# Reading the interface of a Roadblock/LAMTOR2 minibinder

The starting design is an 87-residue minibinder set against a Roadblock/LAMTOR2 domain-containing protein from Candidatus Lokiarchaeota. All structures and binding outcomes here are computational predictions, not experimental measurements.

Target: MEQIKPYFQVSTEINAINLKIQRILDKYMLGVFIARKGGDILYSKQFQSENTININLMSNFISALSMFGEENIGDIKRIFVEGLNITMNIVSKHDLILTILFRPDMTTDFLDEEIHKGLDMFYEEFSAQIENCRTNQAIYQKFDDKMAILIHSYLVRINAL

Starting design: MDIEDAFEEELEKFDIRESDLNIEDAFDLLAKLNKKAEAGSVRFVKIKRKDHVSIAGFRLDDETVLLMVYDKDSKTLYVRIFRLKKS

The predicted pose of the binder on its target:
Amino acid sequence: MEQIKPYFQVSTEINAINLKIQRILDKYMLGVFIARKGGDILYSKQFQSENTININLMSNFISALSMFGEENIGDIKRIFVEGLNITMNIVSKHDLILTILFRPDMTTDFLDEEIHKGLDMFYEEFSAQIENCRTNQAIYQKFDDKMAILIHSYLVRINAL
Amino acid sequence: MDIEDAFEEELEKFDIRESDLNIEDAFDLLAKLNKKAEAGSVRFVKIKRKDHVSIAGFRLDDETVLLMVYDKDSKTLYVRIFRLKKS
């Protein structure tokens, strides 16, 4: 029987919780990524196995929309692309952009708060590498453990578990 | 102004046909927008403001229009991508 280790390279100690989280991610979430404002992806995860998001194109798309919005419209926290049936929540801090991509029918209560926490945790762990412009994604892959904790904490907070 | 009303108002200005973009095609077209924005060559931006809503439209190429509606209250940008179908 195959071991179920879903989207994160984490300990196998919490398999039942991981399965429940995986079902929620499979239904509602497309992915998460953290990139520099210039578009370089440092960390990313996809949650749906059937439809692969081109993360580099998505990062470039978000950068272009953020630049357009800041210059012409105002501060942008969420981007909804109706033709693609995708909603994106975006937080920018530490010269980084954290983006969560999800289905439009997912609740987003408290999501902005959790994204800010995630971005702070990422910067605290990798500030030296970020400030030295290290872009090799293998450096940041160990963030999987903290991302899994953040997702679990968020799902508990919104009563999804 | 309702977001749907804002899109409908702008769509009347374009000869829009059925959209059938798949995810890969849409991402490629939006990457073209990124290159134009970085080069400072955004082809056309017409920003209308009515109440808490801002509306802008881009023609990405001869067959593709991107419409954007920004809701200032929710800080949400609604994006729709349309393909102009020529017979």

The binder's fourth strand pairs with the target's edge strand, making backbone hydrogen bonds from target Lys77 to Glu82. Its second helix lies across a hydrophobic patch that includes target Met58, Phe61 and Leu84, while its sheet meets target Phe68 and Ile73. Every substitution is made in the binder and compared with the working design, the best one so far.

## Step 1

What does Ala56Trp do in the second strand?

Result: The modelled interaction gets stronger. Alanine touches target Phe68, whereas tryptophan reaches target Ile73, and binder Leu21 and Leu30 gain contacts elsewhere. The large ring probably covers more nonpolar surface. Trp56 joins the working design.

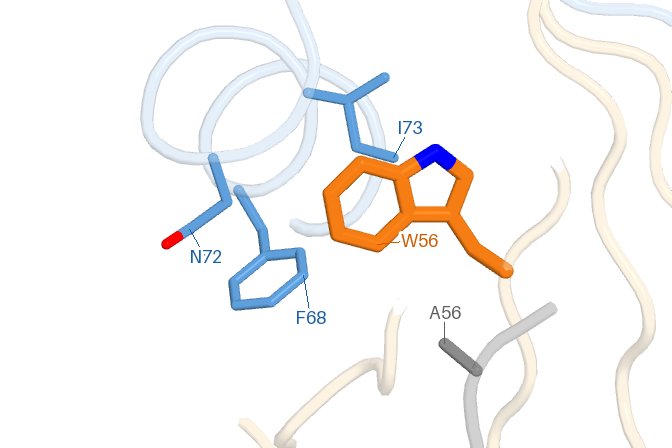
Ala56Trp near target Phe68, Asn72 and Ile73, with the old side chain gray, the new one orange and target residues blue. Throughout, dashed lines are the polar contacts of just the one model drawn; a bond that most other predictions lack is treated as absent in the text.

## Step 2

How does Leu77Val fare in the fourth strand?

Result: Computed binding goes down. Valine keeps the backbone hydrogen bonds and the contacts with target Ile76 and Ile79, but loses target Leu65. It seems too short to reach that helix residue, and Leu77 stays.

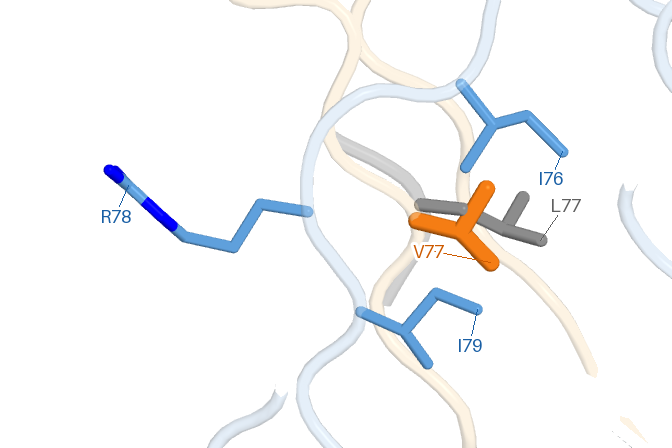
Leu77Val with target Ile76, Arg78 and Ile79.

## Step 3

What follows from reversing a charge with Arg80Glu?

Result: Predicted affinity decreases. Arginine forms a salt bridge with target Glu82, which glutamate only grazes. Replacing an attractive pair with two negative charges is the likely cost, so Arg80 is retained.

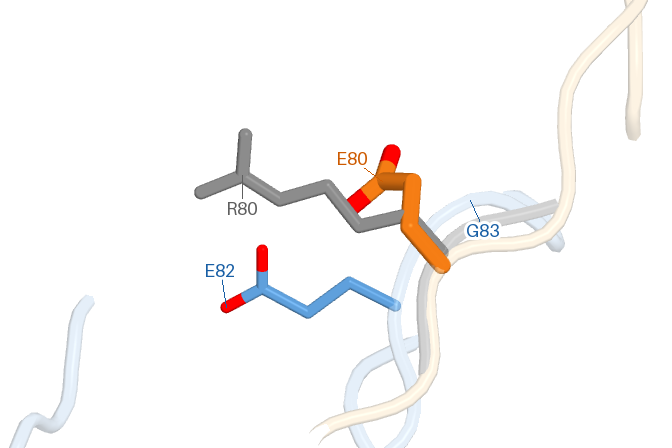
Arg80Glu beside target Glu82 and Gly83.

## Step 4

Does Asn22Val, in a loop, make a difference?

Result: It is expected to hurt. Asparagine only brushes target Leu84 and Asn85, and valine has no consistent contact, which explains little. The effect may be indirect, since binder Leu21 loses target Leu84 and binder Ile81 loses a backbone hydrogen bond. Asn22 remains.

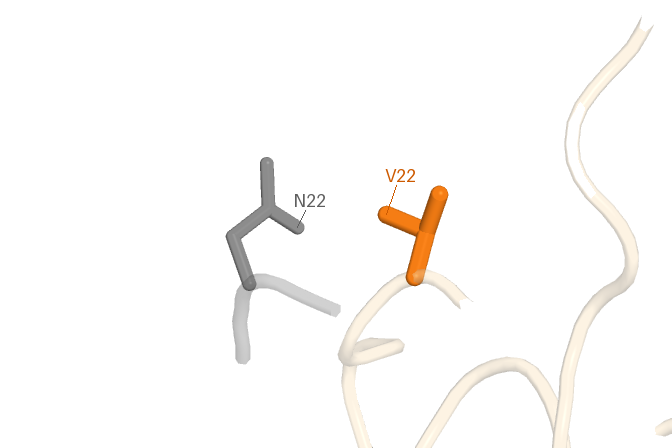
Asn22Val, with no target residue near enough to draw.

## Step 5

What happens when Lys75Arg, Tyr78His and Ile81Ser alter the fourth strand together?

Result: The modelled interaction gets much weaker. Arg75 lacks lysine's salt bridge to target Asp75 and its backbone bond to target Arg78. His78 still meets target Phe80, but Ser81 gives up isoleucine's contact with target Leu84 and its backbone bond to target Glu82. The strand pairing appears to fray at both ends, though no single substitution can be blamed. None is kept.

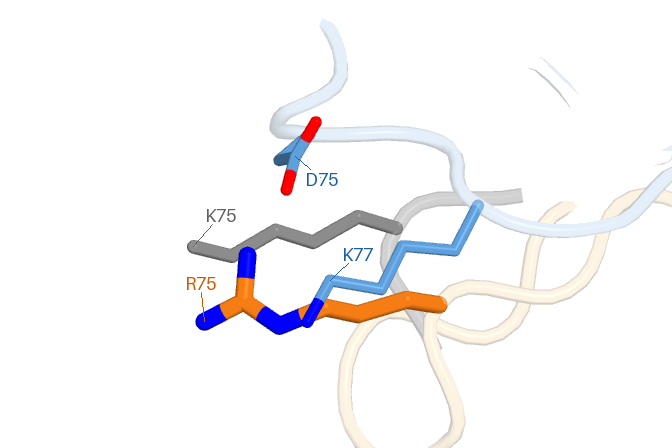
Lys75Arg with target Asp75 and Lys77.

## Step 6

How do Phe27Leu, Asn34Ala and Trp56Ala perform as a group?

Result: Computed binding goes down sharply. The binder shifts, and Leu27 trades phenylalanine's contacts with target Ile53, Asn54 and Leu57 for Phe61 and Met88. Ala34 touches target Ala64, while Ala56 has no lasting partner. Undoing step 1 plausibly contributes, but the three effects cannot be separated. The working design stands.

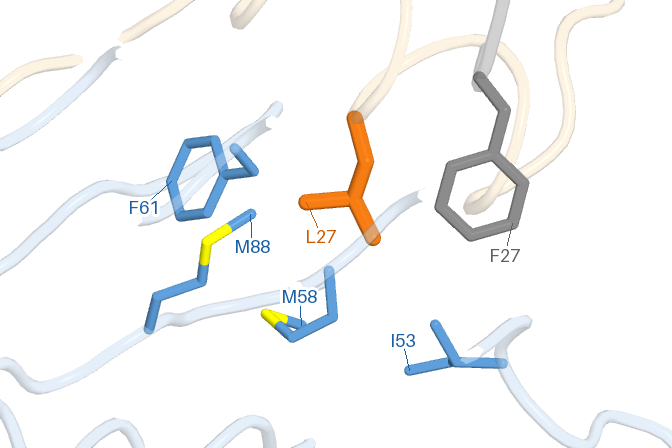
Phe27Leu among target Ile53, Met58, Phe61 and Met88.

## Step 7

What do Leu29Ile, Asn34Ala and Ala37Ile do along the second helix?

Result: The trio is predicted to boost binding. All three positions go from glancing contact to real packing: Ile29 against target Leu84, Ala34 against target Phe61 and Ile37 against target Ala64. Binder Phe27 and Leu30 also gain hydrophobic partners, suggesting a better-seated helix. Ala34 also appears in step 6, so the credit stays with the group, and all three are carried forward.

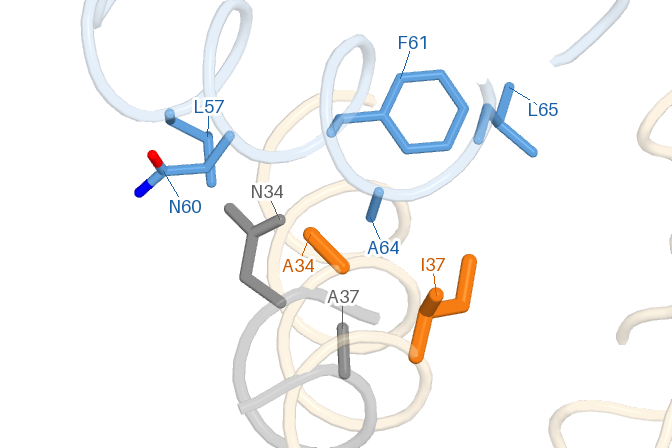
Asn34Ala and Ala37Ile facing target Leu57, Asn60, Phe61, Ala64 and Leu65.

## Step 8

Where do Leu21Ile, Phe27Ser and Ala31Pro take the design?

Result: Predicted affinity decreases greatly. Ile21 loses leucine's contact with target Leu84 and a hydrogen bond to target Asn85. Small, polar Ser27 abandons the phenyl ring's contacts with target Ile53, Met58, Ile86 and Leu101. Pro31 still touches target Leu57, but proline tends to distort helices. Any of these could matter, and all are discarded.

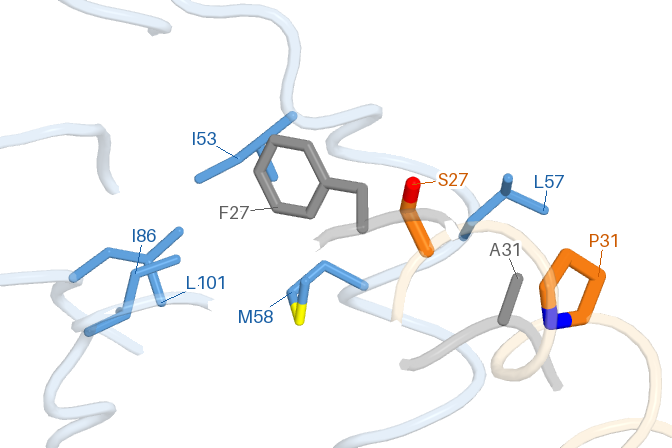
Phe27Ser and Ala31Pro with target Ile53, Leu57, Met58, Ile86 and Leu101.

## Step 9

What is the effect of Lys75Gly?

Result: It is predicted to diminish binding. The backbone hydrogen bonds survive, but the salt bridge to target Asp75 and the packing against target Asp75 and Lys77 disappear. The side chain therefore seems to contribute, and glycine may also loosen the strand. Lys75 stays.

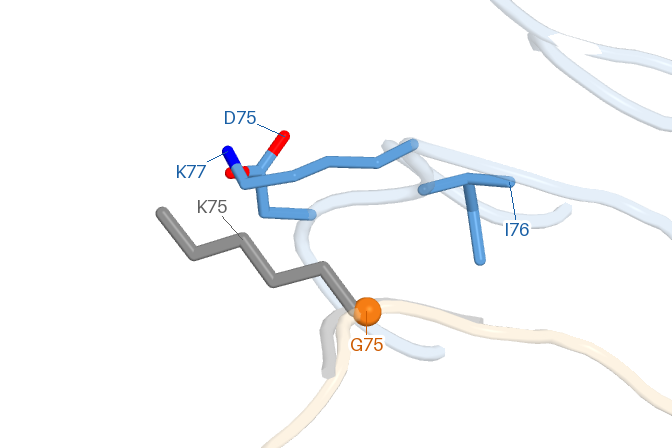
Lys75Gly beside target Asp75, Ile76 and Lys77.

## Step 10

How does the interface respond to Ala26Arg, Leu30Phe and Tyr78Glu?

Result: The combination is expected to hurt badly. Arg26 adds a hydrogen bond to the backbone of target Glu82, and Glu78 still touches target Phe80. Phe30, however, gains target Val81 while losing Met58 and Met88, and the binder moves. Extra bulk under the helix may unseat it, although the cause is not isolated. The set is dropped.

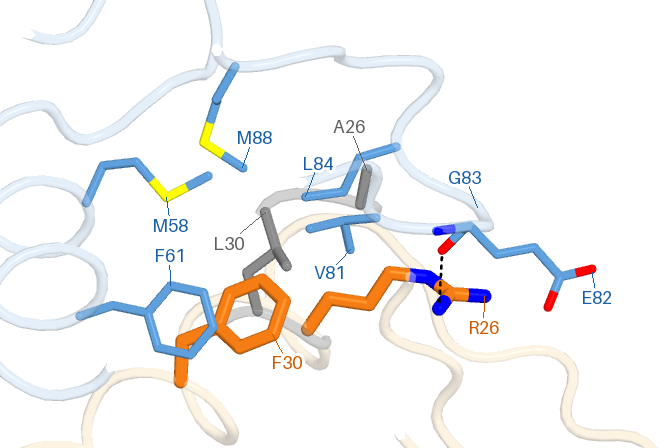
Leu30Phe and Ala26Arg with target Met58, Phe61, Val81, Glu82, Leu84 and Met88.

## Step 11

What comes of Tyr70Leu in the third strand?

Result: Computed binding goes up. Tyrosine lies along target Ile73 to Ile76 and hydrogen-bonds to the backbone of target Asp75; leucine touches just target Asn72 and Ile73. Binder Trp56 now rests against target Phe68 and Asn72, and binder Lys72 reaches target Ile73. The smaller side chain may let its neighbours settle, outweighing the lost bond. Leu70 enters the working design.

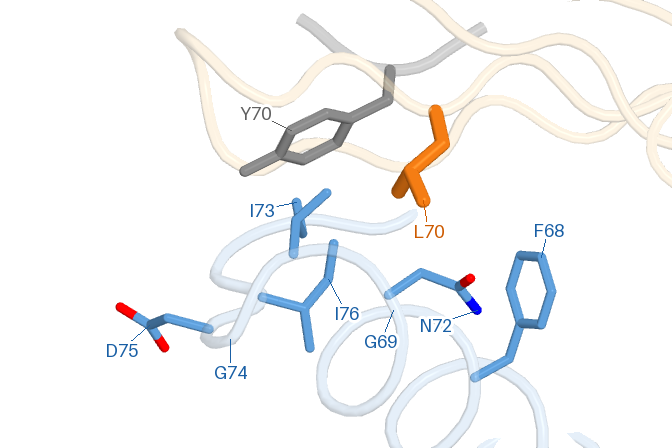
Tyr70Leu near target Phe68, Asn72, Ile73 and Asp75.

## Step 12

What happens with Ile29Phe, Phe44Leu and Leu77Phe?

Result: The modelled interaction gets far weaker. Each position keeps its target partners: Leu84 for 29, Phe68 for 44, and Leu65, Phe68 and Ile79 for 77. Those contacts do not explain the drop, though losses at binder Leu30, Thr76 and Ile81 hint at a poorer overall fit. Nothing is adopted.

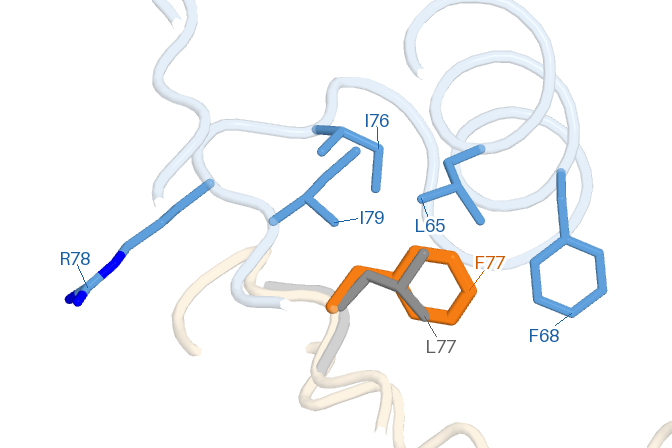
Leu77Phe among target Leu65, Phe68, Ile76, Arg78 and Ile79.

## Step 13

How do Ala26Leu, Phe44Tyr and Ile81Leu fare together?

Result: Predicted affinity decreases steeply. Tyr44 still meets target Phe68, but Leu26 loses target Leu84. Leu81 loses target Val81 and Leu84, along with the backbone bond to target Glu82. The region around target Leu84 seems sensitive to side-chain shape, though each substitution's share is unknown. The working design is unchanged.

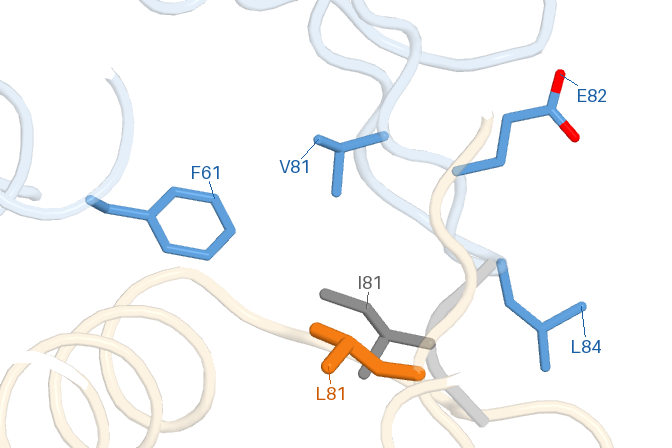
Ile81Leu with target Phe61, Val81, Glu82 and Leu84.

## Step 14

What do Ile23Asn, Tyr78Gln and Val79Arg bring?

Result: They are predicted to diminish binding severely. The binder adopts a different pose, in which Asn23 no longer meets target Leu30 and Ile86. Neither Gln78 nor Arg79 holds a contact, so the packing against target Phe80, Leu65 and Val81 and valine's backbone bonds are gone from these positions. Polar groups probably suit these nonpolar surfaces poorly. None is retained.

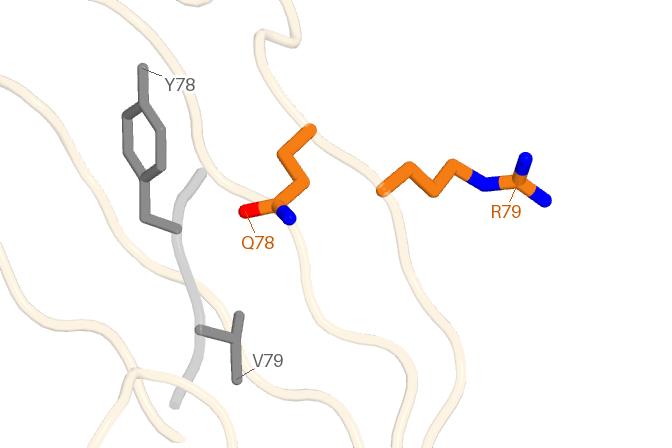
Val79Arg and Tyr78Gln, with no target residue within drawing range.

## Step 15

What is the outcome of Ala26Arg, Leu77Val and Val79Ile?

Result: Computed binding goes down by a wide margin. The binder shifts, and Arg26 again bonds to the backbone of target Glu82 but loses target Ile86. Val77 loses target Phe68 and Ile79, while Ile79 on the binder exchanges target Leu65 for Phe61. Both keep their backbone bonds, so altered packing is the likelier cause. Step 2 makes Val77 a suspect without clearing the others, and the set is left out.

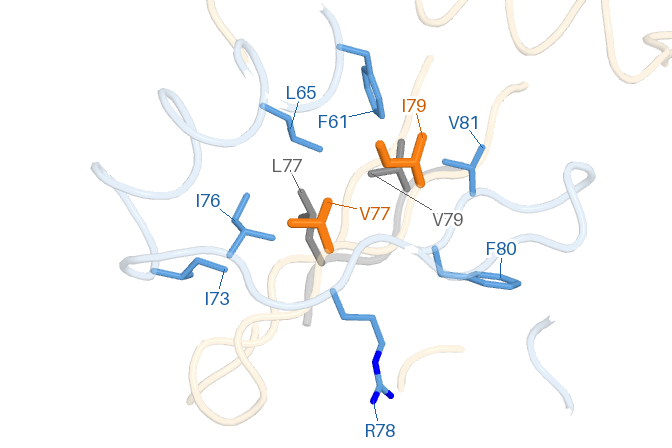
Leu77Val and Val79Ile with target Phe61, Leu65, Ile76, Phe80 and Val81.

## The final design and what the target favors

The best design is the one from step 11, carrying Leu29Ile, Asn34Ala, Ala37Ile, Ala56Trp and Tyr70Leu. Its predicted binding is far stronger than the starting design's, and its interface is modelled with confidence.

Final design: MDIEDAFEEELEKFDIRESDLNIEDAFDILAKLAKKIEAGSVRFVKIKRKDHVSIWGFRLDDETVLLMVLDKDSKTLYVRIFRLKKS

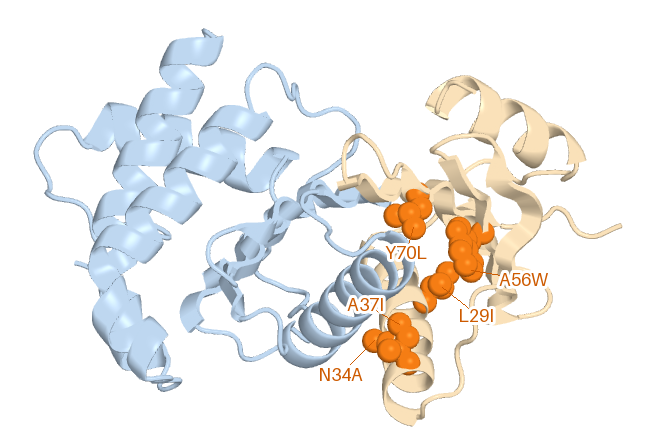
The final complex, with the target pale blue, the binder pale orange and side chains that differ from the start as orange spheres.

The predictions favor a binder strand paired along target Lys77 to Glu82. On that strand, they prefer Leu77 reaching target Leu65 and positive side chains at 75 and 80, beside target Asp75 and Glu82. Tyr78, Val79 and Ile81 supply nonpolar packing, although their replacements are tested only in groups.

Over target Phe68, Asn72 and Ile73, the models favor a large aromatic at binder position 56 and the more compact leucine at 70. Along the helix, they favor small Ala26 and Ala34 among hydrophobic Ile23, Phe27, Ile29, Leu30 and Ile37, covering the target surface around Phe61, Ala64, Leu84 and Ile86. This preference also rests on grouped substitutions.

The clearest things to avoid are valine at 22 or 77, glycine at 75 and a negative charge at 80. Less certainly, the predictions also argue against proline in the helix, extra bulk at 26 or 30, and polar side chains in place of the hydrophobic ones that face the target.